Client: What surface does this nanobody cover on the Ricin B lectin domain-containing protein from Actinoplanes ferrugineus?

Target: MATNNAYRITITPGTGGGSTTDLAGTYRITNANSGLPLTPLNAGTAWGTAAVQATGGSSAQVWTLAPAGNGQYKIVNQLSGLVLGIQNASTSAGAAALVWGDTGTTDHLWTATADGAGHYKIWNAGSGLLLGVANMSTAAGAQVLQWSDTGTADHLWTLTKV

Starting nanobody: EVQLVESGGGLVQPGGSLRLSCTASGMISIILQMGWYRQAPGNQRELAATINSGGRTIYADSVKGRFTISRDKNTVYLQMNSLKPEDTAVYYCHLAVSSGGPGPTQYWGQGTQVTVSS

Predicted structure:
Amino acid sequence: MATNNAYRITITPGTGGGSTTDLAGTYRITNANSGLPLTPLNAGTAWGTAAVQATGGSSAQVWTLAPAGNGQYKIVNQLSGLVLGIQNASTSAGAAALVWGDTGTTDHLWTATADGAGHYKIWNAGSGLLLGVANMSTAAGAQVLQWSDTGTADHLWTLTKV
Amino acid sequence: EVQLVESGGGLVQPGGSLRLSCTASGMISIILQMGWYRQAPGNQRELAATINSGGRTIYADSVKGRFTISRDKNTVYLQMNSLKPEDTAVYYCHLAVSSGGPGPTQYWGQGTQVTVSS
Repeated sequence: MATNNAYRITITPGTGGGSTTDLAGTYRITNANSGLPLTPLNAGTAWGTAAVQATGGSSAQVWTLAPAGNGQYKIVNQLSGLVLGIQNASTSAGAAALVWGDTGTTDHLWTATADGAGHYKIWNAGSGLLLGVANMSTAAGAQVLQWSDTGTADHLWTLTKV
Repeated sequence: EVQLVESGGGLVQPGGSLRLSCTASGMISIILQMGWYRQAPGNQRELAATINSGGRTIYADSVKGRFTISRDKNTVYLQMNSLKPEDTAVYYCHLAVSSGGPGPTQYWGQGTQVTVSS
């Protein structure tokens, strides 16, 4: 397990929409560094299609965070029905993110922790590593992968309800 | 070695201002991001503000509208206005650089104390 970042939930009495951290729902998942959404490469629907950041506005860029118990989620692509995972269920930094058929392996399970700036870190349960973009690229088509927490904005994601 | 030297911390009354600076020196590869994290006693280190190589900024919700981050080459600044007691913390400079691999390398400063107290 990588360094455990304490998840902070502040419950504030009063008006103004103090919501719980239940993230079940359907979202575009946008990288805070690039402004680009998480997308299977070329809107591909095959098992093993690489996850990238890319322009466009199709159902391939829409993902459902489906509760999977213990505060974990499967991240399900709306176009293909496949789940976000890590190539070969690797626990290594730099391993590619991709979509796959749900095999019940822990690389298909994710948690999210709020960063206090309107974003989430998205942690892989299999590796303890963060969903990020290779070398903080801002380019469309850049590879999404898992990496250790370097405090960089490519590890931060905005969840925008669809 | 890469070194980060912070300055500009101190004691200030509520509503006051401080300007933090941090200069990165040594053998620095391509800078991908600089920023400021802060840690109050008993808390975990948390993001205050970051700026990437393209100038995109991120601010913690608790500081938006009061803090402004900027960068000039290897030096990052944090202008802190309308300071509140809850801004009291050690502020750490953060640097992320290209590693030649798929992810960045990061460095941290020693920290500079900011105390907002009447």

Consultant: Mostly loops, around target Asn33, His119, Met136 and Thr150, plus Trp147 on a strand and Ala153 in a helix. All structures and outcomes here are computed, not measured. Numbering is sequential along each chain, not by an antibody scheme.

Client: Binder Leu32 in CDR1 rests on target Met136, and binder Tyr59 in CDR2 grazes Ala117. Does L32Y+Y59H improve predicted binding?

Consultant: No, it is roughly neutral, so the start remains the incumbent, the best design so far. Tyr32 reaches target Asn135 as well as Met136, His59 still grazes Ala117, and CDR3 gains contacts with target Leu145 and Trp147. The added contact brings no evident benefit.

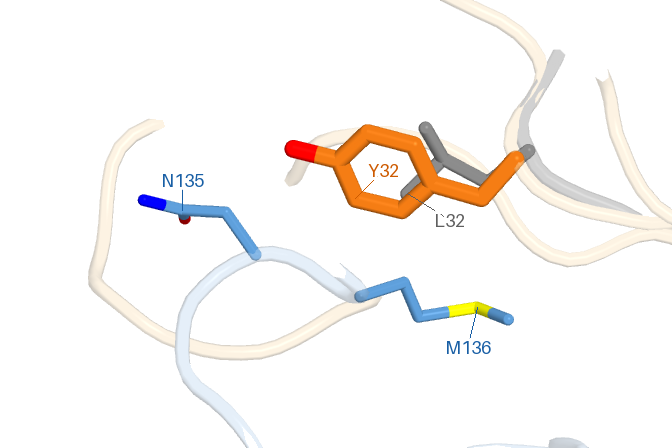
L32Y beside target Asn135 and Met136, with the old side chain gray, the new one orange and target residues blue. The close-ups each come from a single predicted structure, whose polar contacts are dashed; only those that persist from model to model count as bonds in the text.

Client: Binder Ile58 in CDR2 lies against target His119 and Ala153. True or false: L32G+I58L, also removing the side chain on target Met136, would favor binding.

Consultant: False; predicted binding is far worse. No reliable pose emerges, so there are no new contacts to read. Either substitution could cost hydrophobic packing.

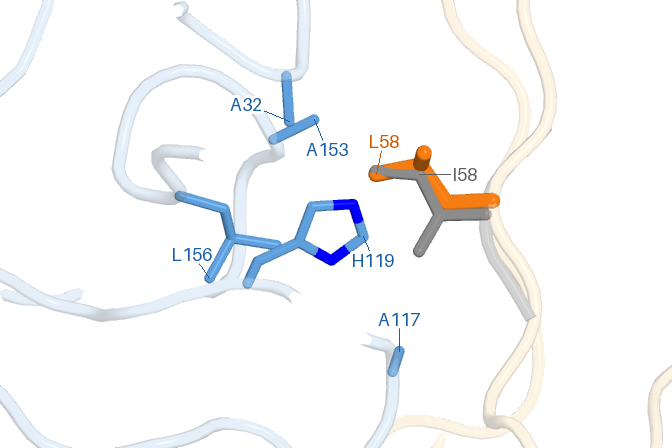
I58L near target His119 and Ala153.

Client: Binder Asn52 and Arg56 in CDR2 both hydrogen-bond to target Asn33. Could you say whether the binder attaches better after N52F+R56H?

Consultant: No, it is predicted to attach far less well, and its placement is uncertain. Phenylalanine's side chain cannot hydrogen-bond and histidine is shorter than arginine, so those bonds probably suffer.

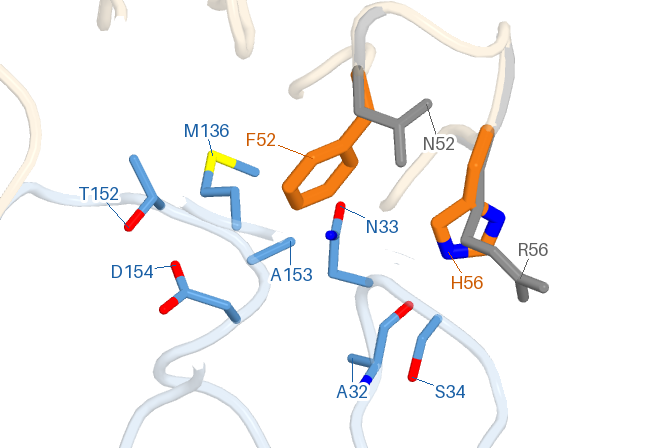
N52F+R56H laid onto the incumbent's pose, near target Asn33 and Ser34.

Client: How would binding shift with L32Y+I58L, at the contacts with target Met136, His119 and Ala153?

Consultant: It is predicted to weaken sharply, with no dependable pose. Since L32Y is tolerated alongside Y59H, suspicion falls on leucine, which branches differently from isoleucine.

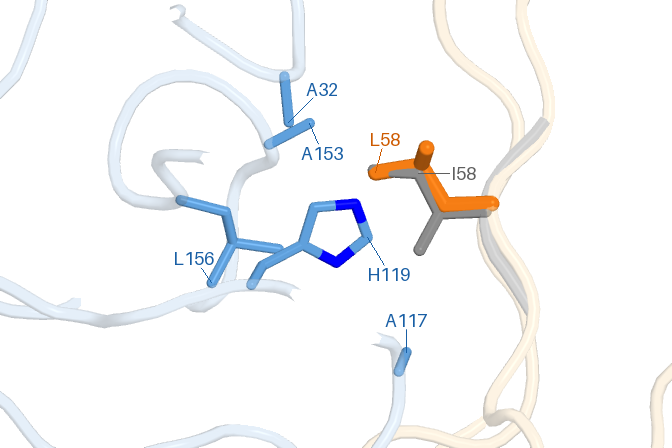
I58L among target Ala32, His119 and Ala153.

Client: In CDR3, binder Gly101 brushes target Asn135, and Gly103 brushes Asn135 and Trp147. Does G101K+G103N improve binding?

Consultant: No, it makes predicted binding much worse, and the complex is not clearly defined. The loop may need glycine's backbone freedom at one of these positions.

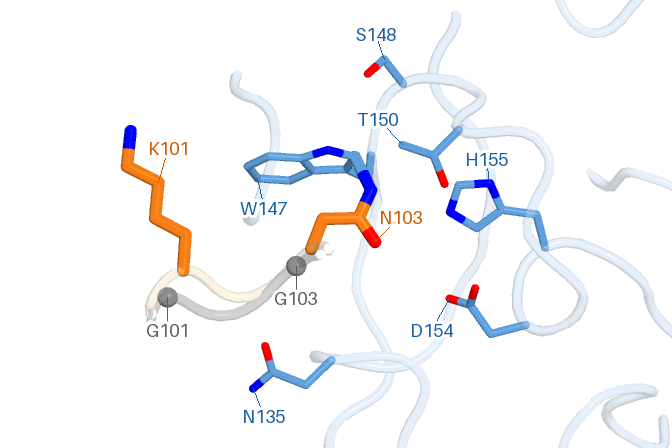
G101K+G103N near target Asn135 and Trp147.

Client: Binder Gly54 in CDR2 has no steady contact, while Gln106 in CDR3 touches target Thr150 and hydrogen-bonds to the backbone of Asp149. True or false: G54V+Q106V would favor binding.

Consultant: True, as predicted, and this becomes the incumbent. Val54 just reaches target Thr138, and Val106 keeps Thr150 but loses the hydrogen bond. These contacts do not explain the gain, and neither valine can be credited alone.

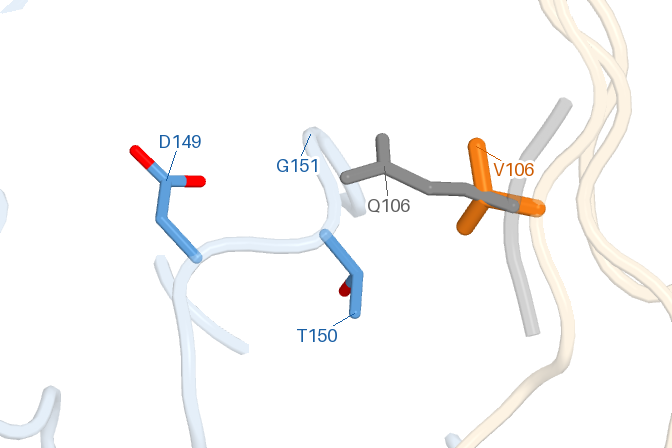
Q106V beside target Asp149, Thr150 and Gly151.

Client: With both valines carried forward, does the binder attach better after I58T+G101N, where Ile58 meets target His119 and Ala153, and Gly101 skims Asn135?

Consultant: No, it is expected to attach far less well. Thr58 keeps His119 but loses Ala153, while Asn101 leans on target Trp147. Smaller, polar threonine may fill the site poorly, though losing the glycine could also matter.

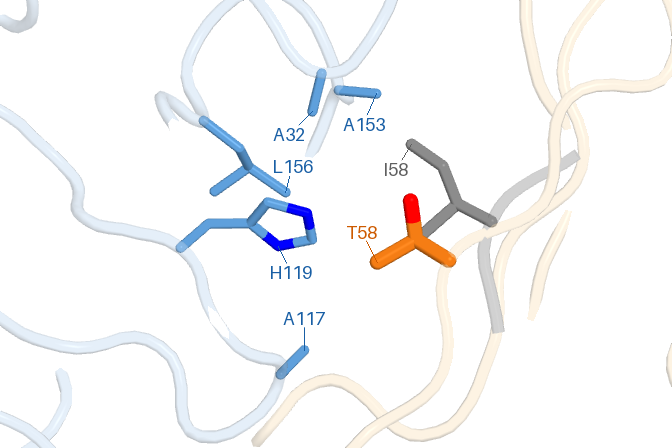
I58T near target His119 and Ala153.

Client: Binder Leu32 now touches target Asn135 and Met136, and Gly103 still brushes Asn135 and Trp147. How would binding shift with L32Y+G103I?

Consultant: It is predicted to strengthen, and both substitutions join the incumbent. Tyr32 keeps the same partners, while Ile103 settles against target Ala93 and Trp147. Binder Pro102 trades Trp147 for target Ala134 and Leu145, and binder Pro104 picks up Trp147. Fuller hydrophobic packing by CDR3 is a plausible cause, though G103I is not isolated.

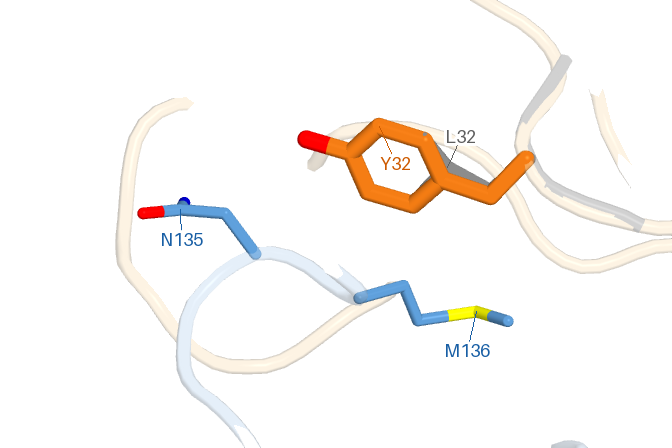
L32Y beside target Asn135 and Met136.

Client: Binder Arg56 now hydrogen-bonds to the backbone of target Asn33 and Ser34, and Gly101 grazes Asn135. Does R56K+G101Y improve binding?

Consultant: No, modelled binding is far worse. Lys56 touches Asn33 without those bonds, Tyr101 only grazes Asn135, and CDR3 loses some packing on target Ala93, Ala134 and Trp147. Positive charge alone may not replace arginine's branched hydrogen-bonding group, and tyrosine may disturb the loop.

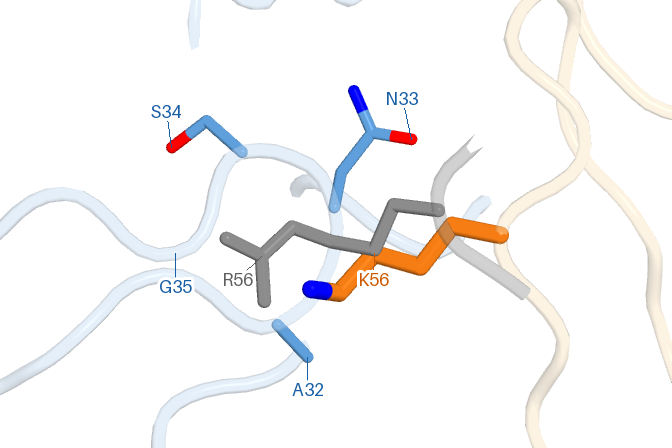
R56K beside target Asn33 and Ser34.

Client: R56Y+A96G replaces that same arginine and binder Ala96 in CDR3, which lightly touches target Met136 and Thr152. True or false: it would favor binding.

Consultant: False; the prediction strongly disfavors it and gives no trustworthy pose. Losing arginine's bonds to the target backbone is again a reasonable guess.

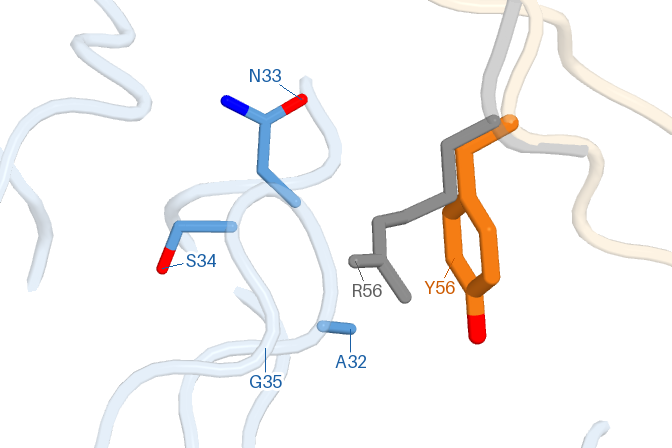
R56Y near target Ala32, Asn33 and Ser34.

Client: Binder Tyr32 covers target Asn135 and Met136, and Ile58 covers His119 and Ala153. Could you say whether Y32S+I58L attaches better?

Consultant: No, it is computed to attach far less well, with no settled placement. Leu58 is a recurring suspect, although serine also offers less packing surface than tyrosine.

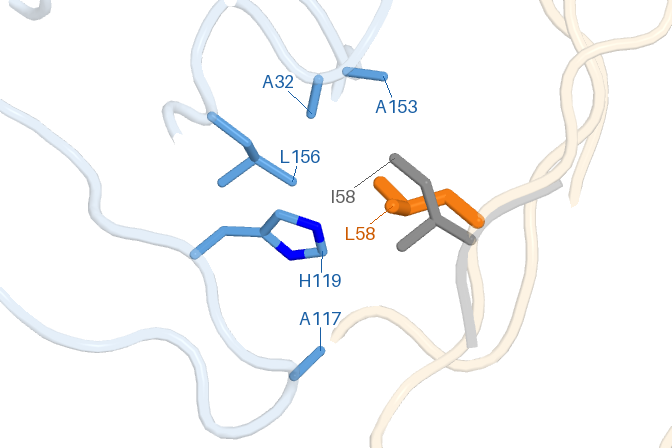
I58L near target Ala117, His119 and Ala153.

Client: How would binding shift with N52E+R56N, replacing the binder residues that hydrogen-bond to the target's Asn33 and Ser34 loop?

Consultant: It is expected to weaken greatly, and the pose is unresolved. Glutamate's side chain lacks asparagine's hydrogen-bond donor, and asparagine lacks arginine's reach, which may undo the network.

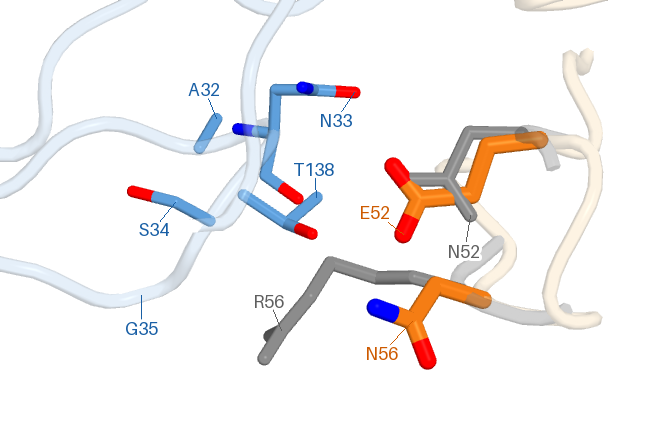
N52E+R56N laid onto the incumbent's pose, near target Asn33 and Ser34.

Client: Binder Tyr32 rests on target Asn135 and Met136, while Thr105 in CDR3 has no lasting contact. Does Y32K+T105D improve binding?

Consultant: No, it makes predicted binding worse. Lys32 keeps both partners and adds a hydrogen bond to the Asn135 backbone, but binder Pro104 loses target Thr150. Either new charge might cost more than that bond returns.

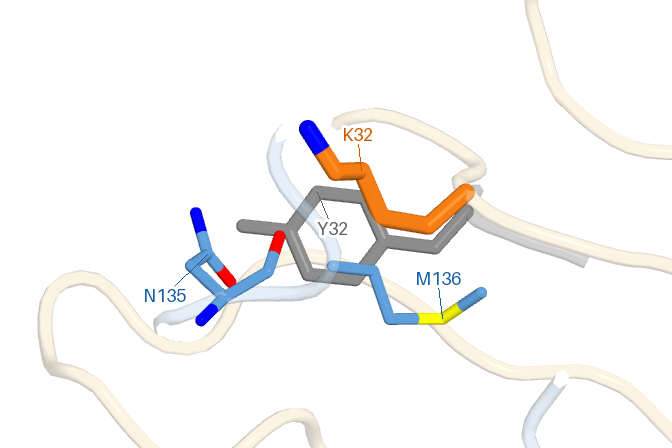
Y32K beside target Asn135 and Met136.

Client: True or false: Y32W+I58L, enlarging the ring on target Asn135 and Met136 and reshaping the contact with His119 and Ala153, would favor binding.

Consultant: False; computed binding is far worse. Both residues keep their partners, and Leu58 adds target Ala32, so the contacts do not explain it. Every variant with I58L fares badly whatever occupies position 32, suggesting that isoleucine's shape matters.

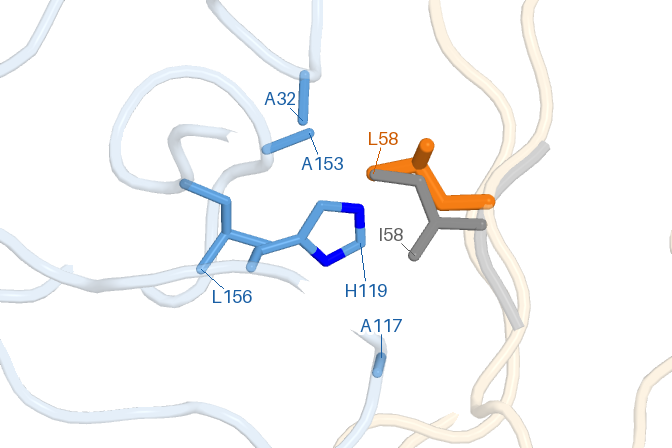
I58L among target Ala32, His119 and Ala153.

Client: Binder Asn52 hydrogen-bonds to target Asn33, and Pro104 in CDR3 sits against Trp147 and Thr150. Does the binder attach better after N52F+P104R?

Consultant: No, it is predicted to attach far less well, with no convincing pose. Losing either asparagine's hydrogen bonds or proline's rigidity could be responsible.

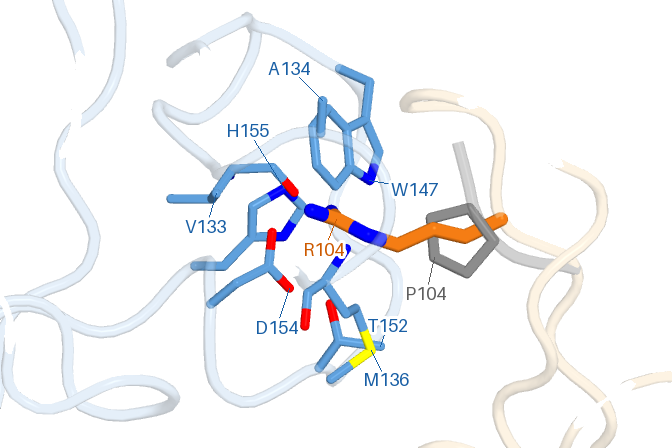
P104R laid onto the incumbent's pose, near target Met136, Trp147 and Thr152.

Client: Which design comes out best overall?

Consultant: The one carrying L32Y+G54V+G103I+Q106V: EVQLVESGGGLVQPGGSLRLSCTASGMISIIYQMGWYRQAPGNQRELAATINSVGRTIYADSVKGRFTISRDKNTVYLQMNSLKPEDTAVYYCHLAVSSGGPIPTVYWGQGTQVTVSS

Its predicted binding is far better than the start's, with moderate confidence in the modelled interface.

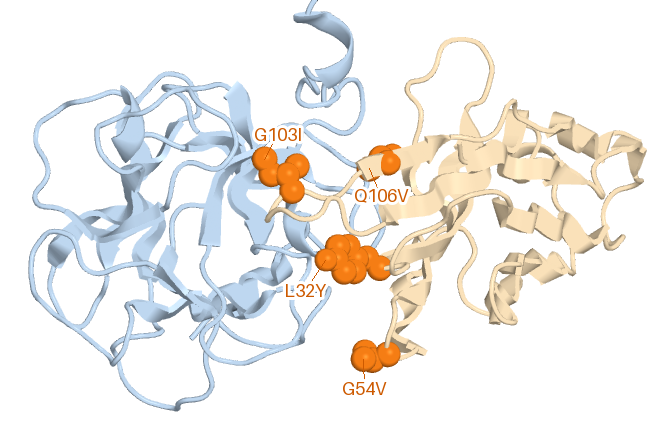
The final complex, with the target pale blue, the binder pale orange and the side chains that differ from the start as orange spheres.

Client: What does this target want from a binder?

Consultant: The predictions favor hydrogen-bonding Asn52 and Arg56 facing the target's Asn33 loop, and beta-branched, hydrophobic Ile58 against target His119 and Ala153. They favor leucine or tyrosine at binder position 32 over target Met136, and nonpolar Pro102, Ile103, Pro104 and Val106 across target Leu145, Trp147 and Thr150. Binder Gln33, Tyr37, Asp61 and His94 hydrogen-bond to the target backbone, but no variant tests them.

They argue against replacing binder Asn52, Arg56, Ile58 or Gly101, even with close relatives such as lysine at 56 or leucine at 58, and against adding charges at 32 and 105 together. Since the substitutions all come in pairs, each single-position preference remains an inference.